The target was a polyketide cyclase from Pseudomonadota, a member of a family named for enzymes that help close polyketide chains into rings; the stretch used here may be one domain of a longer protein.

Target sequence: MFIWNYSEEVITDATPEQIWAMWQDVSSWPCWDKELQWVRLNGNFTKGSTGRMKSVGGPEVDFTLSHVEPLRSFSDVAKLPLTTLVFDHEYITPPDENVPARIRHAVTMTGWLAPVFGYLIGSKIKNHLRDAMKELSRRALIDDKTIR

The binder was a 72-residue minibinder, three helices joined by loops and rich in acidic residues.

Starting design: DEFPSENLSPEQLDEIVDFLEQFGDDFPDLDLAIERLKELRDAGEISEAQFRVLKEILERLGRRREAEEAEQ

Modelled complex:
Amino acid sequence: MFIWNYSEEVITDATPEQIWAMWQDVSSWPCWDKELQWVRLNGNFTKGSTGRMKSVGGPEVDFTLSHVEPLRSFSDVAKLPLTTLVFDHEYITPPDENVPARIRHAVTMTGWLAPVFGYLIGSKIKNHLRDAMKELSRRALIDDKTIR
Amino acid sequence: DEFPSENLSPEQLDEIVDFLEQFGDDFPDLDLAIERLKELRDAGEISEAQFRVLKEILERLGRRREAEEAEQ
Repeated sequence: MFIWNYSEEVITDATPEQIWAMWQDVSSWPCWDKELQWVRLNGNFTKGSTGRMKSVGGPEVDFTLSHVEPLRSFSDVAKLPLTTLVFDHEYITPPDENVPARIRHAVTMTGWLAPVFGYLIGSKIKNHLRDAMKELSRRALIDDKTIR
Repeated sequence: DEFPSENLSPEQLDEIVDFLEQFGDDFPDLDLAIERLKELRDAGEISEAQFRVLKEILERLGRRREAEEAEQ
């Protein structure tokens, strides 16, 4: 069984509430993640809810929210051939108010084809994940000022 | 225990390759990927049967890419 993983952290001026609003608005993910064409969630943003997403230039994939901790973290899991794909998302609040908060997104592929998927899509993830997270953080600040 | 210990059917292999093809035109060097699978087998991290299945998947993917290029 093989593991491929990659993660990024970015500094954010957005609050946990502002970031959470962006994460839970699943259909809006393509606005900050340009590797996504569309995303759809069935029902509420809670553990066990299922959804479907389509990457730009890639397949449609079903996923499940495997962990949801409001204002702090969530995870979604997709099944690929002989490989499980996990996306982890976390808001990191440091204990010192003078240290800025961070967000962390992590991608883990586990399974017999994980090296193949890492080879096929790993460069896209490594090249785009940080920029998507920066845009998420930027939009979280801007959209909160315009949303009631 | 979760990897198929028996050969995948031709239909199952085609379904896997059809899925992999959906990741667009940017395929890395498949020969290098196959060489890394050989290293895993030689290190005992995968069985000979597992190596054959994984290699066949990559080779089918490669042949489909070559056929698409030739149709141009």

The starting design had no pose that could be trusted, so where it sat on the target, and which of its residues touched it, was unknown. It served as the first template, the design that each new mutant was built on and compared with. Structures and outcomes alike were computed: each verdict below condenses a structure prediction model's view of the interface, and nothing was measured at the bench.

The first change was F19Y, in helix 1 of the binder. Probably, it left the binder binding the target less tightly, so the template stayed as it was. Neither Phe19 nor Tyr19 was placed reliably, so no contact could account for the drop. The change itself was small, a hydroxyl added to an aromatic ring, and the likeliest reading was that this added polarity was unwelcome.

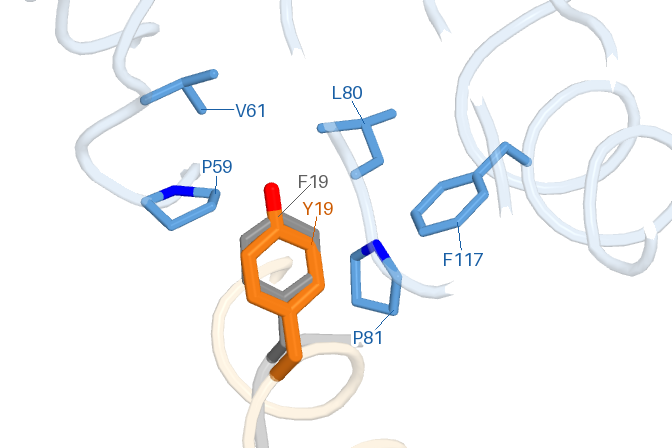
Close-up of F19Y, with the old side chain in gray, the new one in orange and the target's Pro59, Val61, Leu80, Pro81 and Phe117 in blue. In every panel, a dashed line is a polar contact in that particular model; the text goes by what most predictions agree on, which may be fewer bonds.

Next came F23H + I46V, two changes in binder loops: Phe23 just after helix 1, and Ile46 between helices 2 and 3. The mutant should bind the target less avidly than the template, which was kept. Again neither residue had a dependable position before or after. Histidine is more polar than phenylalanine, and valine is slightly smaller than isoleucine; either could have hurt, and the pair could not say which.

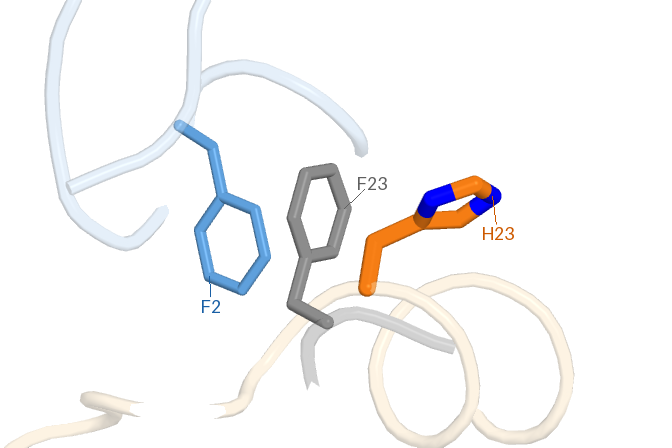
Close-up of F23H, the old binder laid onto the new pose, with the target's Phe2.

F23R then changed the same loop phenylalanine on its own. Bottom line on F23R: poorer binding, as predicted, and the template did not move. The poses were still too uncertain to show what either side chain touched. Arginine replaced a nonpolar ring with a long, positively charged chain, and the loss of nonpolar character was a plausible reason for the result, one that would fit the histidine as well.

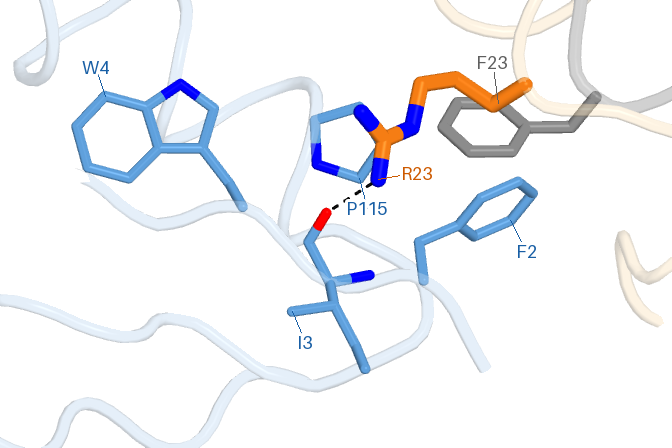
Close-up of F23R, the old binder laid onto the new pose, with the target's Phe2, Ile3, Trp4 and Pro115.

G24E came one residue further along that loop. Probably, it left the binder binding the target much more tightly, a large gain, and it became the new template. Gly24 had had no trustworthy position. Glu24 did: its backbone and that of the target's Gly57 shared a hydrogen bond, and the residue rested against Gly57. Since the bond ran between backbones, the glutamate's charge did not make it. The plainest inference was that a real side chain gave this loop more to lay against the target than glycine could.

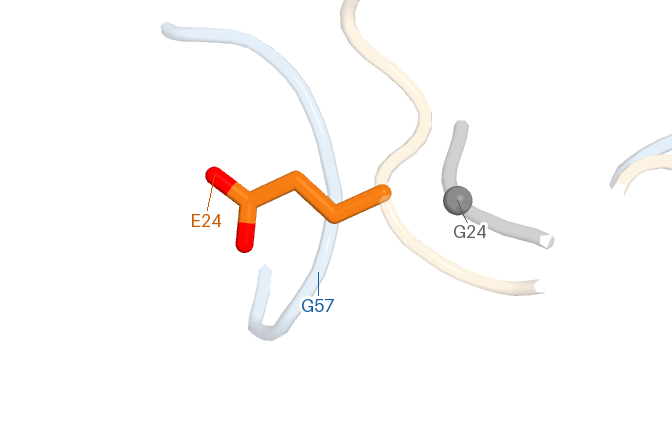
Close-up of G24E with the target's Gly57.

On this template, A33L enlarged a small residue in helix 2. The mutant should bind the target less avidly than the template, so it was set aside. Ala33 had lain against the target's Tyr119, and Leu33 did too. Elsewhere, the binder's Ile16 picked up Pro81 and Leu82 and its Phe19 picked up Val61, while Glu24 lost its packing on Gly57. That loss may have mattered, but with more contacts gained than lost, the contacts did not really explain the result.

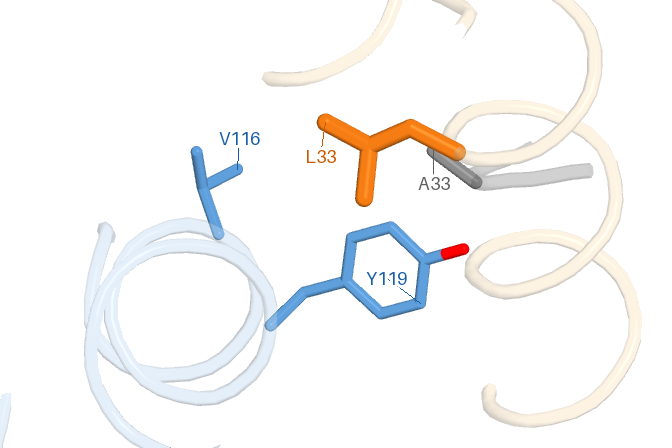
Close-up of A33L with the target's Val116 and Tyr119.

L37Y + Q50E paired a change in helix 2 with one in helix 3. Bottom line on L37Y + Q50E: poorer binding was predicted, and the template stood. Leu37 had only grazed the target's Pro115, whereas Tyr37 lay firmly on it. Gln50 had rested on Trp112 while its side chain hydrogen-bonded to that residue's backbone; Glu50 kept the packing but not the bond. Leu54 also let go of Leu113. The lost hydrogen bond was the likeliest cost, though with both changes made together the blame could not be divided.

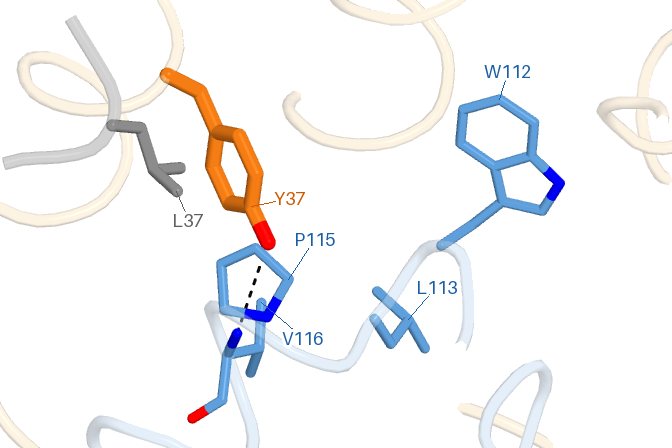
Close-up of L37Y with the target's Trp112, Leu113, Pro115 and Val116.

D29H altered the loop leading into helix 2. Probably, it left the binder binding the target far less tightly, and it was not carried forward. The backbone of Asp29 had hydrogen-bonded to the target's Tyr119; His29 had no reliable position, and the bond was gone. The aspartate side chain did not make that bond, so its influence must have been indirect. Perhaps its negative charge helped hold the loop in place.

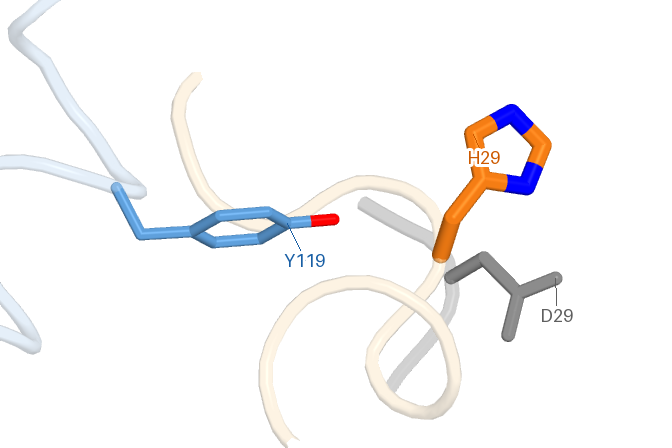
Close-up of D29H, the mutant laid onto the earlier design's pose, with the target's Tyr119.

L40M exchanged one nonpolar side chain for another in helix 2. The mutant should bind the target less avidly than the template, which remained in use. Leu40 had packed against the target's Phe2; Met40 did the same and reached Pro115 as well. An extra contact with a poorer prediction left the result unexplained by contacts. Methionine's more flexible chain may have been a disadvantage, but that was only a guess.

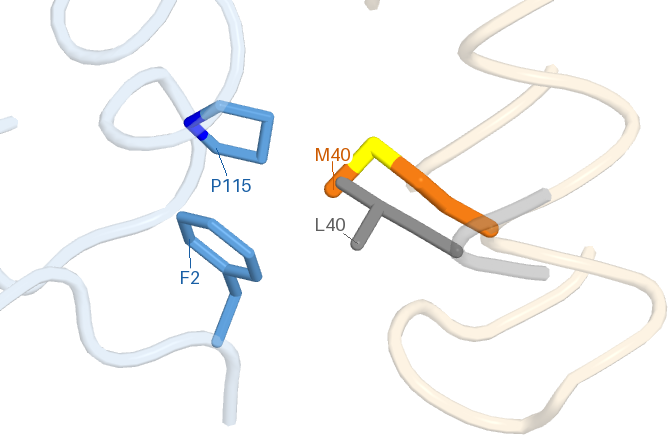
Close-up of L40M with the target's Phe2 and Pro115.

D29G returned to the loop before helix 2. Bottom line on D29G: much poorer binding, by prediction, and no change of template. As with histidine, the backbone hydrogen bond to the target's Tyr119 disappeared and the new residue had no dependable place. Glycine and histidine differ greatly in size, but both lack aspartate's negative charge, which fitted the idea that the charge supported this loop.

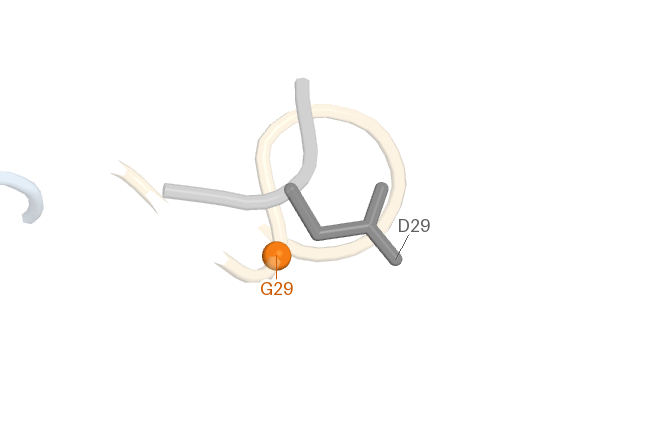
Close-up of D29G, with no target residue close enough to be drawn.

I46V, seen earlier beside F23H, was now made alone. Probably, it left the binder binding the target far less tightly, so Ile46 was retained. Ile46 had rested on the target's Phe2, and Val46 still did. Around it, Ile16 gained Pro81, but Leu40 came away from Phe2, Gln50 lost its hydrogen bond to the backbone of Trp112, and Leu54 lost Pro115. Valine is smaller, and the inference was that it filled this spot less well, to the detriment of its neighbors.

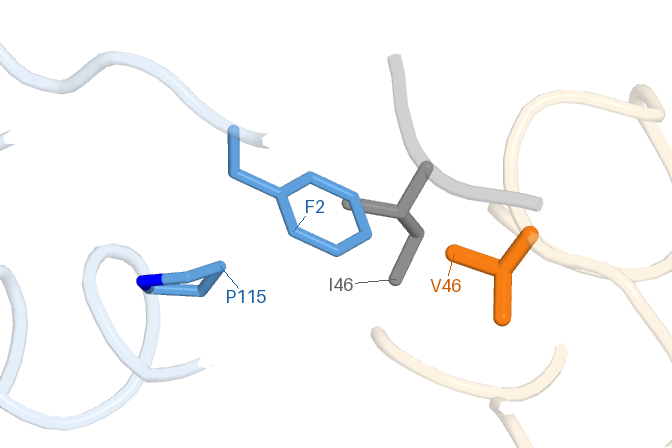
Close-up of I46V with the target's Phe2 and Pro115.

F19Y + Q22D made two changes in helix 1. The mutant should bind the target far less avidly than the template, which was kept. By now Phe19 had a clear place, among the target's Pro59, Leu80, Pro81 and Phe117, and Gln22 lay on Pro59. Neither replacement could be placed with confidence. A hydroxyl among nonpolar neighbors and a new negative charge beside a proline both looked unfavorable, but this mutant could not separate them.

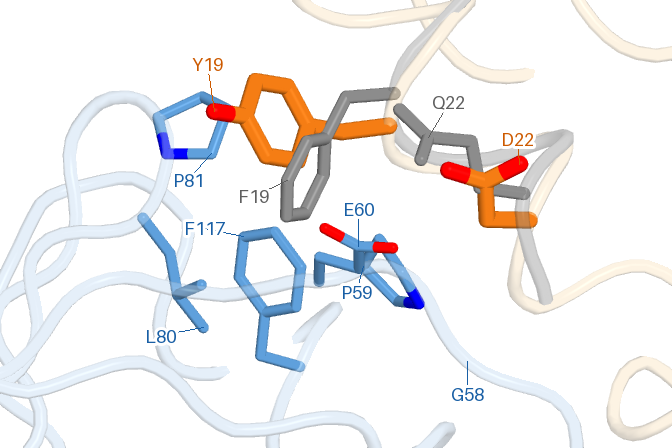
Close-up of F19Y + Q22D with the target's Gly58, Pro59, Glu60, Leu80, Pro81 and Phe117.

F19Y + L20K kept the tyrosine and changed its neighbor instead. Bottom line on F19Y + L20K: much poorer binding was expected, and the template was unchanged. Phe19's contacts were lost as before, and so were those of Leu20, which had packed on the target's Val116 and Phe117. A charged lysine probably suited that nonpolar pair badly, although the tyrosine shared in the result.

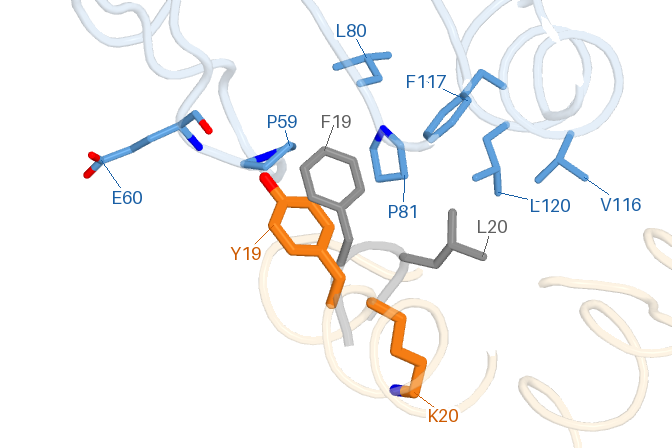
Close-up of F19Y + L20K, the mutant laid onto the earlier design's pose, with the target's Pro59, Glu60, Leu80, Pro81, Val116, Phe117 and Leu120.

F3Y + S5A moved to the loop ahead of helix 1. Probably, it left the binder binding the target more tightly, a plain gain, and it became the new template. Phe3 had packed on the target's Leu82 and Trp112; Tyr3 only brushed Leu82. Ser5 had rested on Trp112, and Ala5 still did. Farther off, Leu58 gained Val116. The less polar alanine may have suited the tryptophan better, but the changes were made together, so the credit stayed shared.

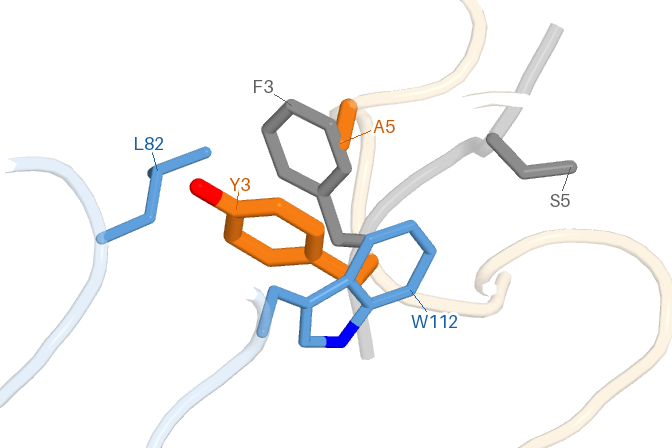
Close-up of F3Y + S5A with the target's Leu82 and Trp112.

A33L was then repeated on this newer template. The mutant should bind the target more avidly than the template, again by a plain margin, and it took over as the template. As before, both Ala33 and Leu33 lay on Tyr119. Leu20 and Leu54 each lost Val116, so the listed contacts did not explain the gain. A larger nonpolar side chain was a reasonable match for the tyrosine ring, but the same change had fared worse earlier, so its value seemed to depend on the rest of the binder.

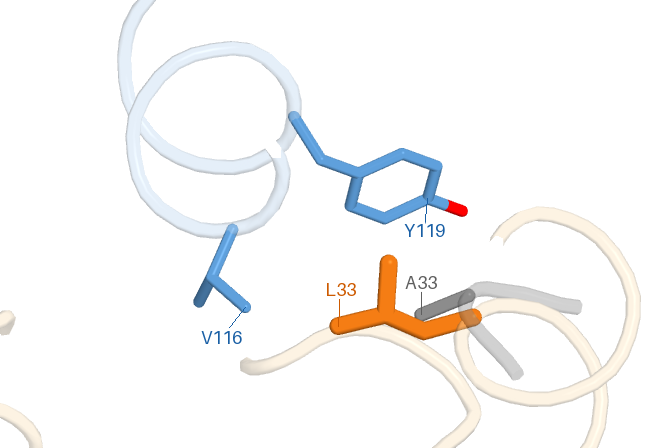
Close-up of A33L with the target's Val116 and Tyr119.

Q50E was tested by itself. Bottom line on Q50E: poorer binding, by prediction, and Gln50 stayed. Glu50 still rested on the target's Trp112, but the side chain's hydrogen bond to that residue's backbone was lost, as it had been in the earlier pair. The backbone hydrogen bond between Glu45 and Phe2 went too. Glutamate is close to glutamine in size, so its negative charge was the probable culprit.

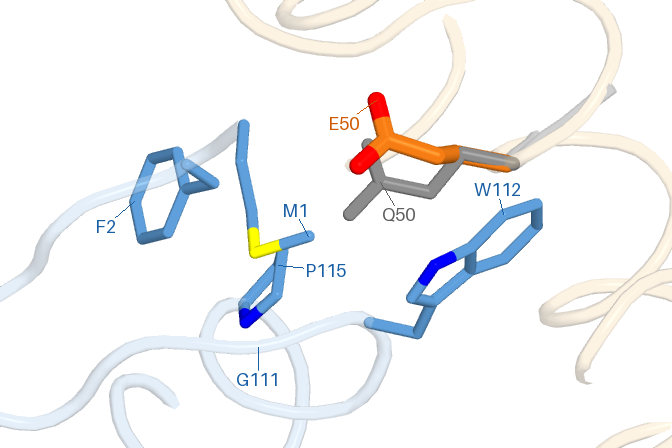
Close-up of Q50E with the target's Met1, Phe2, Gly111, Trp112 and Pro115.

L37Y was likewise made alone. Probably, it left the binder binding the target less tightly, and the template was kept. Leu37 had just skimmed Pro115. Tyr37 packed on Phe2, Pro115 and Val116, and its side chain hydrogen-bonded to the backbone of Trp112. Leu33 gained Val116, and Ile46 and Leu54 gained Trp112. In exchange, Glu6 left Trp112, Glu45 lost its backbone bond with Phe2, and Gln50 lost its bond to Trp112. The bulkier tyrosine seemed to displace a working arrangement rather than add to it.

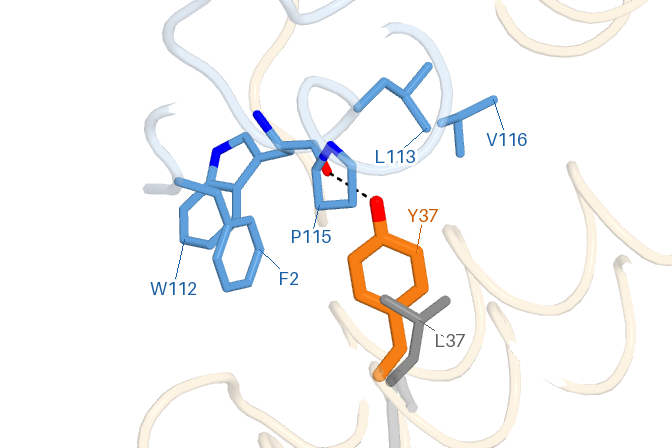
Close-up of L37Y, the old binder laid onto the new pose, with the target's Phe2, Trp112, Leu113, Pro115 and Val116.

The best design overall was therefore the template carrying G24E, F3Y + S5A and A33L, predicted to bind far better than the starting design, this time with a confident interface.

Final design: DEYPAENLSPEQLDEIVDFLEQFEDDFPDLDLLIERLKELRDAGEISEAQFRVLKEILERLGRRREAEEAEQ

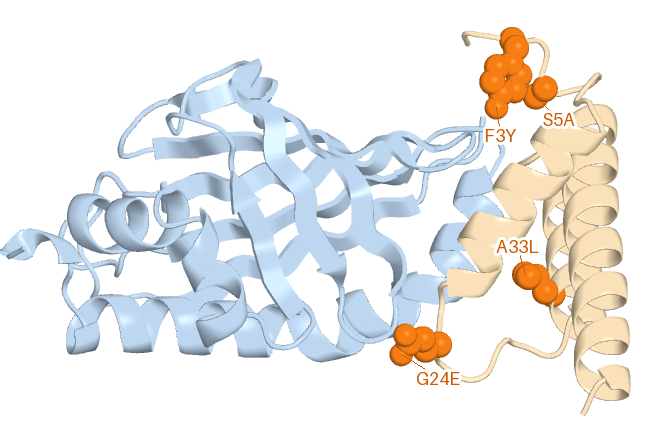
The whole final complex, with the target in pale blue, the binder in pale orange and the side chains that differ from the start as orange spheres.

Taken together, the predictions favored a binder that covers a largely nonpolar surface on this target: Pro59 and Val61, Leu80 to Leu82, Trp112 to Ile121, and Phe2 near the start of the chain. At the center sat the binder's Phe19, against Pro59, Val61, Leu80, Pro81 and Phe117, and Phe23, against Pro59, Phe117, Leu120 and Ile121. Both positions favored a plain phenylalanine. Tyrosine at 19 did worse alone and in company, as did arginine at 23; histidine there was tried only alongside I46V. Leu20 and Gln22 also touched this patch, but charges there were tested only together with F19Y, so avoiding them is a cautious suggestion.

Around Phe2, the predictions favored isoleucine at 46 over valine and leucine at 40 over methionine, so shape appeared to count as well as greasiness. Leucine at 37 was preferred to tyrosine even though it touched little. At 50, a neutral glutamine that could hydrogen-bond to the backbone of Trp112 was favored over a charged glutamate. Leucine at 33 suited Tyr119 only in the later template.

The loops needed as much care. Glutamate at 24 was strongly favored over glycine beside Gly57, and Asp29 was best left alone, since both replacements were predicted to cost a great deal. Tyr3 with Ala5 helped as a pair, with neither proven singly. Asp25, which formed a salt bridge with the target's Lys124, and Phe27, Pro28, Val53, Leu54 and Leu58, which packed on nonpolar residues or Tyr119, were never varied; keeping them rests on their contacts alone. Above all, a new contact was not by itself a sign of improvement: L40M and L37Y both gained some and were still predicted to bind less well.